# Fitting an antibody around a tryptophan

A loop tryptophan on the target, a bacterial cytoplasmic protein, touches both chains of the starting antibody Fv. Every structure and binding outcome here is computed, not measured.

Target: MDKNDWRLTNQEKYLFGKTLTLKKFIPTKTDHEHCEFCWQKIVDENHPDIIREAYTTNDEYYWVCPDCYNDFKEMFKWK

Starting design: VH: QVQLQESGGDLVKPGGSLRLSCAASGFTFSDYGMNWVRQAPGKGLEWLSSIDRYGEVINYADSVKGRFTISRDNAKNSLYLQMNSLRAEDTAVYYCARDLSESRGSITLAYWGQGTLVTVSS VL: QSALTQPPSASGSPGQSVTISCTGTSSNARFMNYVSWYQQHPGKAPKLMIYEVSNRPSGVPDRFSGSKSGNTASLTVSGLQAEDEADYFCSSLEPPNILVFGGGTKLTVL

Predicted starting complex, target first:
């Protein structure tokens, strides 16, 4: 709930009220993605510190890691 | 083959305005993020702005925020930079550049145009 | 003032190896995994040589390599050739969603 969180910029302009679905990242067109808030990499690699599943929009263009999803889901009214 | 062609560079007086264009071909323009980068004569590279495939996520360097506006027209395969309140220090070659991949998180500029010269002088 | 610091110049003789450094600030440390390197010959647009620290795009000779230790990324040019004489720029992410370039290094082949 910190309004001065360094992860927050102008994401409300494109993510407020969106439906985000938890999906496993499948590297068909790209070999990785990034969280829209913390920029942590989302990639299909088997490593303890690697994010392989994250919340995404229907077109799978914007991704939100699980931690940022939980931190901001009420602020952004994600469905 | 990926091609990017900048145009609209000109001589302009301080305080003036100029609009740069970048025509894209050889790839699906609407799938990629785009960037503007400039280089003052004899100086290094300065990233100016980026825009995602939908025109929803837009970022600016502090040096141009409030004066420059990036936009795109995906139907025309074109990227634009509207430059207002121009200053002598805006004199530079301006490049458009495409991201390496379709990924939203791509920050690698794999393809560059040849640049267009903007000169701001009395 | 760039968040990425490069030496202004570097030099080497043909056949030698030269390493160019790119040092981020302490606040940049977590983003040094996103360093790219660009080569620029006079009058030409920059060319991507290395991305994400060590990946080489197709068409870039394998004598160009990249690495990172802590907050410093390095570009190494081995088997130095006259055509390698150029300006070299590093870049990285500077949060949030801002790309930044280093000040550049002029590589001279002696």
């Amino acid at each position: 709930m910190d309004k001065n969180d360094w992860r927050l910029t102008n994401q409300e302009k494109y993510l407020f009220g969106k439906t985000l679905t938890l999906k496993k990242f499948i590297p068909t067109k790209t070999d990785h993605e990034h969280c829209e808030f913390c920029w942590q990499k989302i990639v299909d690699e088997n490593h303890p510190d690697i994010i392989r599943e994250a919340y995404t929009t229907n077109d799978e263009y914007y991704w939100v890691c699980p931690d940022c999803y939980n931190d901001f889901k009420e602020m952004f009214k994600w469905k | 083959q990926v091609q990017l062609q900048e145009s609209g560079g000109d001589l302009v007086k301080p305080g003036g305005s100029l609009r740069l264009s970048c025509a894209a071909s050889g790839f699906t323009f609407s799938d990629y993020g785009m960037n503007w980068v400039r280089q003052a004569p004899g100086k290094g590279l300065e990233w100016l702005s980026s825009i995602d495939r939908y025109g929803e996520v837009i970022n600016y360097a502090d040096s141009v925020k409030g004066r420059f506006t990036i936009s795109r027209d995906n139907a025309k395969n074109s990227l634009y930079l509207q430059m207002n309140s121009l200053r002598a220090e805006d004199t530079a070659v301006y490049y458009c550049a495409r991201d390496l991949s379709e990924s939203r998180g791509s920050i690698t500029l794999a393809y560059w145009g040849q640049g267009t010269l903007v000169t701001v002088s009395s | 003032q760039s968040a990425l610091t490069q030496p202004p110049s570097a030099s080497g003789s043909p056949g030698q190896s030269v390493t160019i450094s790119c040092t981020g600030t302490s606040s940049n440390a977590r983003f040094m995994n996103y360093v790219s390197w660009y080569q620029q010959h006079p009058g030409k647009a920059p060319k991507l040589m290395i991305y994400e620290v060590s990946n080489r795009p197709s068409g870039v000779p394998d004598r160009f390599s990249g690495s990172k230790s802590g907050n410093t990324a390095s570009l190494t040019v081995s088997g130095l050739q006259a055509e390698d004489e150029a300006d070299y720029f590093c870049s990285s992410l500077e949060p949030p969603n801002i790309l930044v370039f280093g000040g550049g290094t002029k590589l001279t082949v002696l």

Binder residues are marked HC (heavy chain) or LC (light chain) and numbered sequentially along each chain. Unmarked residues, like that tryptophan, W39, are the target's.

## The Y61, W6 and K41 contacts

Problem 1. Do HC R to L at position 53 and LC R to F at position 30 damage the interface?

Solution. Yes, predicted binding suffers. HC R53 packed against Y61 and hydrogen-bonded to it through the backbone, while LC R30 lay against W6. The new design cannot be placed reliably, so the cause is unclear.

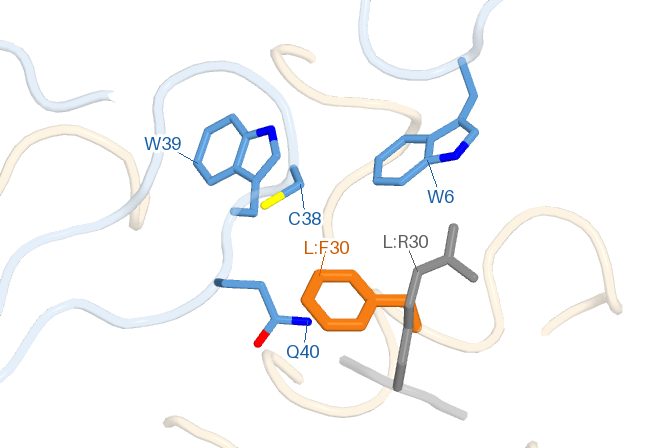
LC R to F at position 30 near W6 and W39, with the old side chain gray, the new orange and target residues blue. Dashes in these pictures mark polar contacts in a single prediction; some don't hold up in repeat predictions, and the text doesn't count them.

Problem 2. With LC R to L at position 30 and N to F at 97, is binding less or more avid?

Solution. About equally avid, as modelled. LC F97 keeps asparagine's packing against W39 without its hydrogen bond, and LC L30 leaves W6. The start remains the running best.

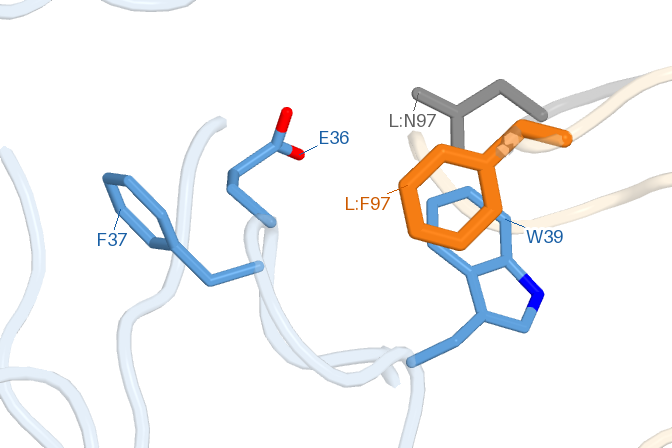
LC N to F at position 97 near W39.

Problem 3. Should I prioritize HC R to M at position 53 with LC E to N at position 52?

Solution. No, predicted binding falls sharply. LC E52 hydrogen-bonded to H32 and formed a salt bridge with K41, which neutral asparagine cannot reproduce. No dependable pose emerges, and either edit could be responsible.

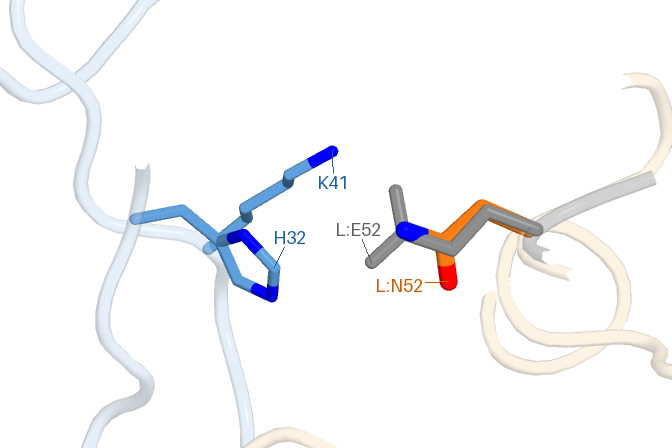
LC E to N at position 52 near H32 and K41.

Problem 4. Claim: HC E to L at position 102 with LC P to N at position 95 beats the running best. Agree or disagree?

Solution. Agree, it is predicted to bind better, and both edits carry forward. HC 102 only grazes K29, T30 and Y61 before and after, while LC 95 begins brushing W6 and T9. These contacts explain little, though HC E56 gains a hydrogen bond to Y62.

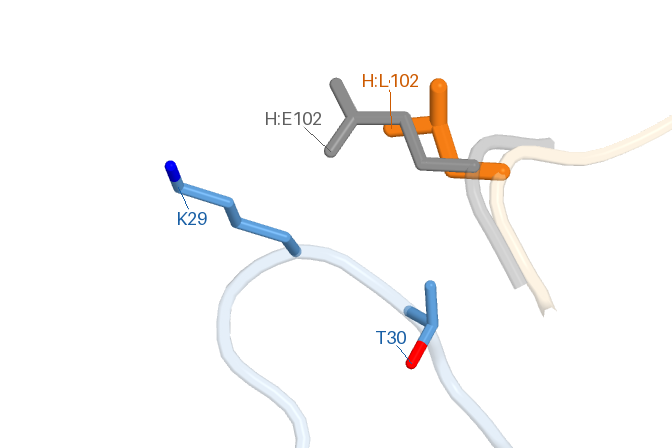
HC E to L at position 102 near K29 and T30.

Problem 5. How does HC R to Y at position 53 with LC E to N at position 52 look for binding?

Solution. Very poor; predicted binding deteriorates greatly, leaving no trustworthy pose. The edits again replace an arginine beside Y61 and remove K41's charged partner. An aromatic ring does not rescue the combination.

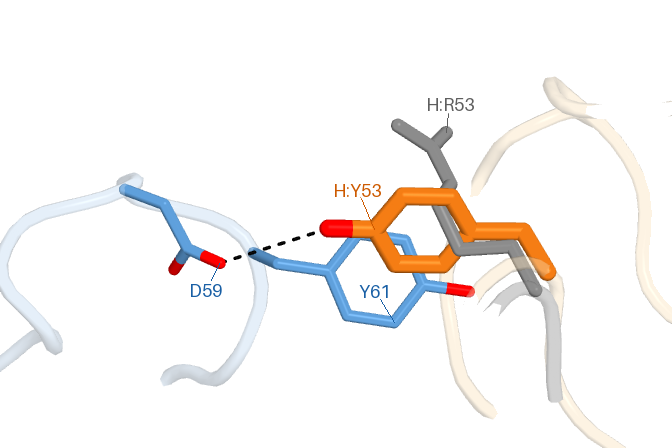
HC R to Y at position 53 near D59 and Y61.

## Around W39 and D59

Problem 6. Do LC R to H at position 30 and Y to L at 34 damage the interface?

Solution. No, predicted binding benefits greatly, and both carry forward. LC H30 still meets W6. LC L34 keeps the W39 packing but drops tyrosine's H34 contact and its hydrogen bond to the W39 backbone. A smaller hydrophobic group may let the chains settle better: HC N59 now bonds to N10, and HC D52 to Y61 instead of Y62.

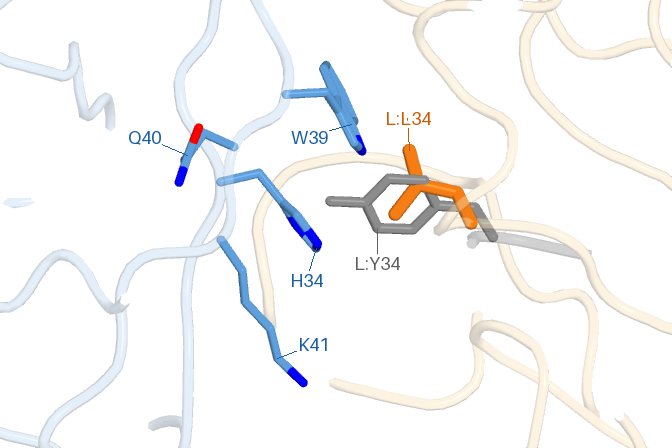
LC Y to L at position 34 near H34 and W39.

Problem 7. With HC Y to M at position 54 and LC L to Y at position 93, is binding less or more avid?

Solution. Far less avid, by prediction. HC 54 still meets Y61 and LC 93 still meets W39, so direct contacts do not explain it. Nearby, LC N97 switches its hydrogen bond from Y14 to T9.

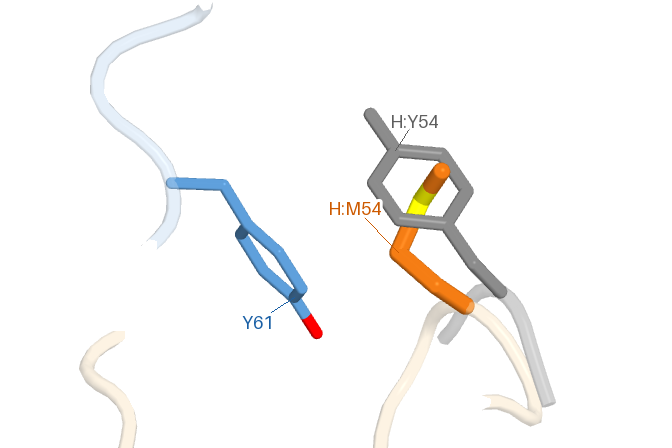
HC Y to M at position 54 near Y61.

Problem 8. Should I prioritize HC Y to R at position 54 with S to D at 101?

Solution. Yes, predicted binding rises, and both join the running best. HC R54 preserves the Y61 packing and adds a salt bridge to D59, while HC 101 still only skims H32. Arginine's long, positively tipped chain plausibly suits a ring beside an acid, though its effect is not isolated.

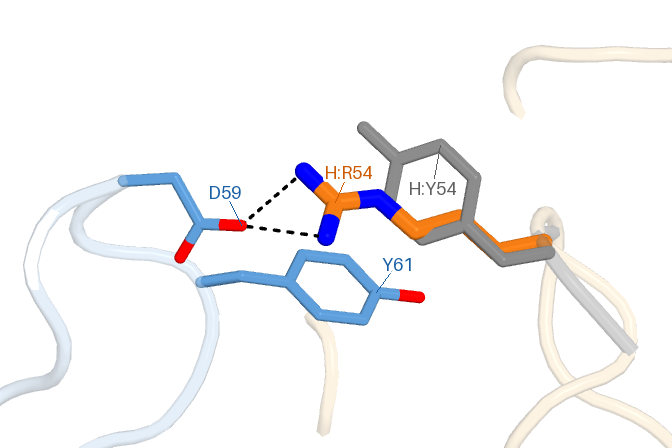
HC Y to R at position 54 near D59 and Y61.

## Around K41 and E36

Problem 9. Claim: HC D to P at position 101 with LC E to A at position 52 beats the running best. Agree or disagree?

Solution. Disagree; it is predicted to bind worse. Alanine forfeits the K41 salt bridge, while proline loses a faint H32 contact and may constrain its loop.

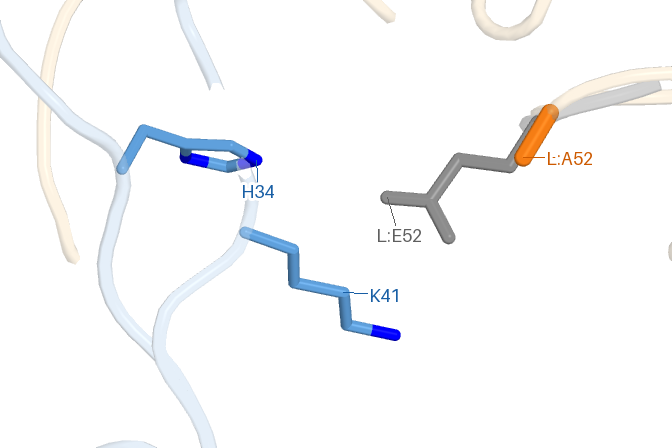
LC E to A at position 52 near H34 and K41.

Problem 10. How does HC R to K at position 54 with R to N at 104 look?

Solution. Poor; modelled binding deteriorates. Lysine preserves the D59 and Y61 contacts. Short, neutral HC N104 loses the E36 salt bridge, the backbone bond to E33 and the packing against Y61 and Y62, making it the likelier cause.

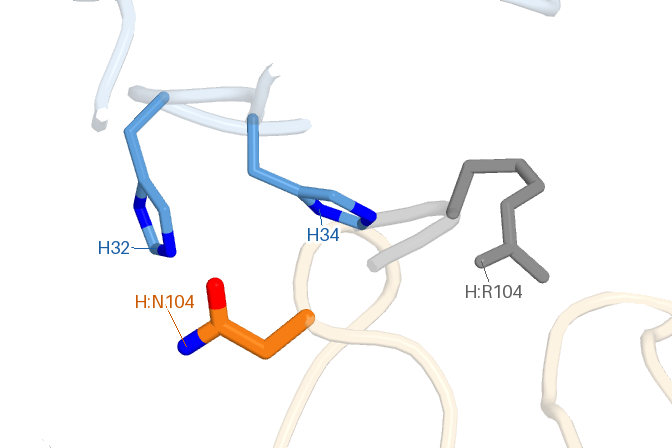
HC R to N at position 104 near H32 and H34, with the old binder laid onto the new pose.

Problem 11. Do HC E to D at position 56 and R to P at 104 damage the interface?

Solution. Yes, binding is expected to suffer. The shorter HC D56 loses the Y62 hydrogen bond. HC P104 still touches Y61 but gives up E36 and Y62.

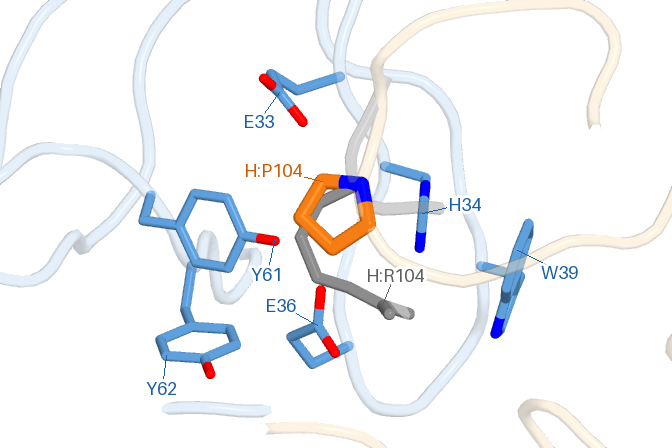
HC R to P at position 104 near E36, Y61 and Y62.

## The H32 loop and the aromatic residues

Problem 12. With HC D to V at position 52 and D to E at 101, is binding less or more avid?

Solution. Much less avid, as computed. Valine's nonpolar side chain cannot keep the Y61 hydrogen bond, and a new bond from HC E101 to H32 apparently fails to compensate.

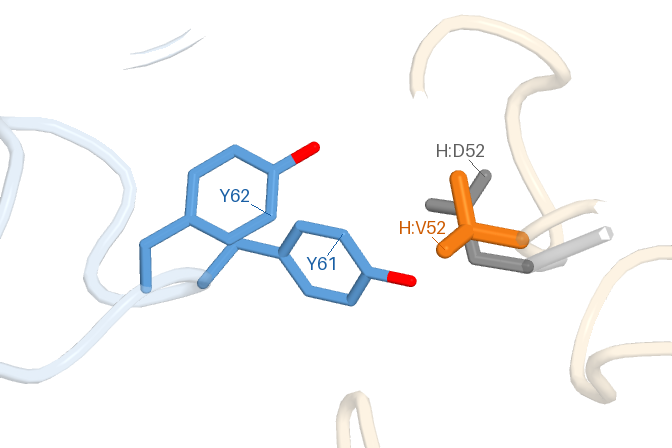
HC D to V at position 52 near Y61 and Y62.

Problem 13. Should I prioritize HC L to E at position 102 with S to A at 103?

Solution. No particular reason; predicted binding is about unchanged, so the running best stands. Glutamate rests against K29 as leucine did, and alanine loosens the H32 contact. This edge seems tolerant.

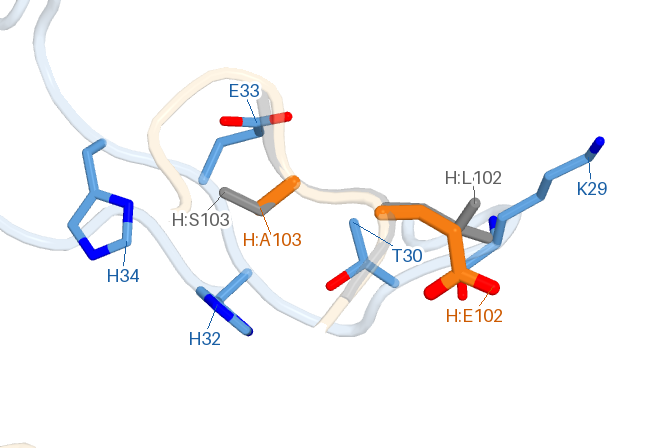
HC L to E at position 102 and S to A at 103 near K29 and H32.

Problem 14. Claim: HC R to P at position 53 with G to K at 105 beats the running best. Agree or disagree?

Solution. Disagree; modelled binding is worse. Proline largely withdraws from Y61. Lysine gains packing and an E36 salt bridge but loses glycine's backbone bond to W39. Backbone shape may outweigh added contacts here.

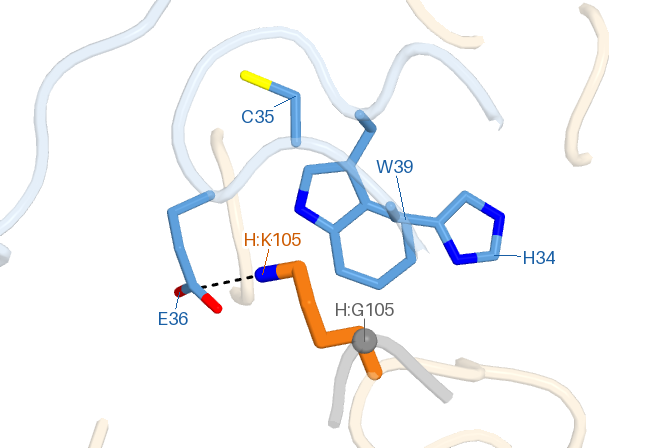
HC G to K at position 105 near H34, E36 and W39.

Problem 15. How does LC F to N at position 31 with L to R at 34 look?

Solution. Poor; predicted binding weakens. Arginine stays against W39 and bonds to its backbone, but asparagine loses phenylalanine's packing against W6 and W39. Those tryptophans probably prefer a broad nonpolar partner.

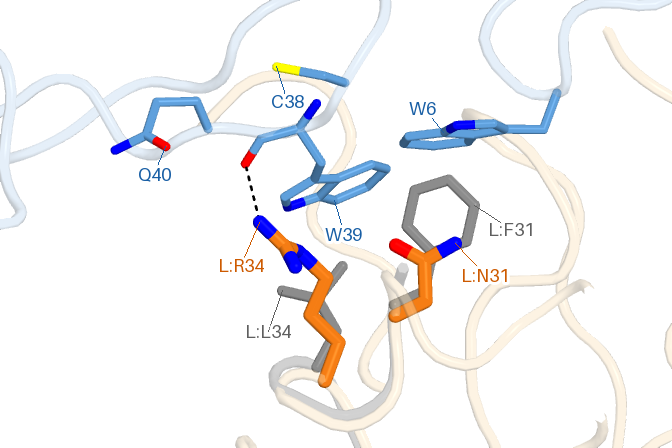
LC F to N at position 31 and L to R at 34 near W6 and W39.

Problem 16. Do HC D to Q at position 52 and D to G at 101 damage the interface?

Solution. Yes, predicted binding suffers badly. Glutamine loses the Y61 hydrogen bond, and glycine trades a faint H32 contact for one with T30. Like valine, glutamine points to a need for aspartate's short acidic group, though both designs also alter HC 101.

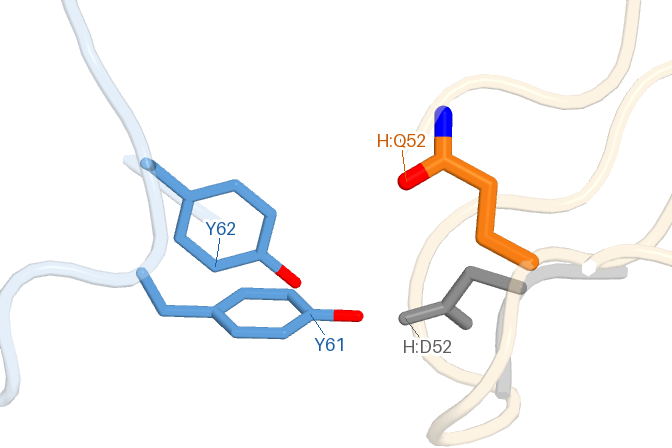
HC D to Q at position 52 near Y61 and Y62.

## The whole interface

Design 8 is the best overall, with a confidently modelled interface and far better predicted binding than the start. Its new residues are HC R54, D101 and L102, and LC H30, L34 and N95.

Final design: VH: QVQLQESGGDLVKPGGSLRLSCAASGFTFSDYGMNWVRQAPGKGLEWLSSIDRRGEVINYADSVKGRFTISRDNAKNSLYLQMNSLRAEDTAVYYCARDLDLSRGSITLAYWGQGTLVTVSS VL: QSALTQPPSASGSPGQSVTISCTGTSSNAHFMNLVSWYQQHPGKAPKLMIYEVSNRPSGVPDRFSGSKSGNTASLTVSGLQAEDEADYFCSSLENPNILVFGGGTKLTVL

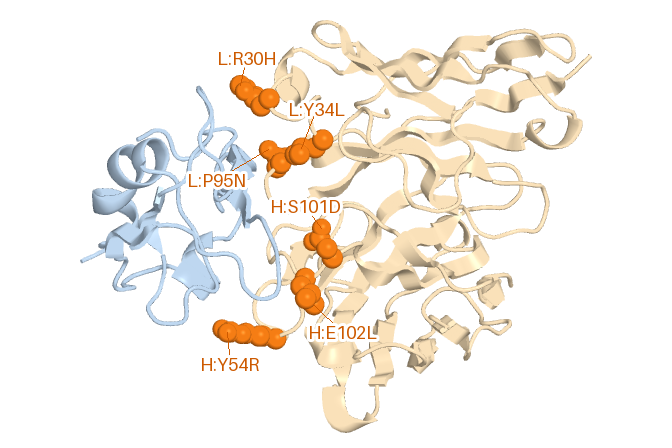
The final complex, with the target pale blue, the binder pale orange and edited side chains as orange spheres.

Because the edits come in pairs, individual preferences are inferences. Around W39 and W6, the predictions favor nonpolar packing from LC F31, LC L34, LC L93 and HC I107. They favor complementary charges: HC R54 for D59, HC R104 for E36 and LC E52 for K41. Beside Y61 and Y62, they favor packing from HC R53 and hydrogen-bonding acids of suitable length, aspartate at HC 52 and glutamate at HC 56.

HC 102 and 103 appear to allow some variation. The predictions discourage removing the salt bridges, replacing the ring at LC 31 with a small polar group, and introducing proline at the tested HC loop positions.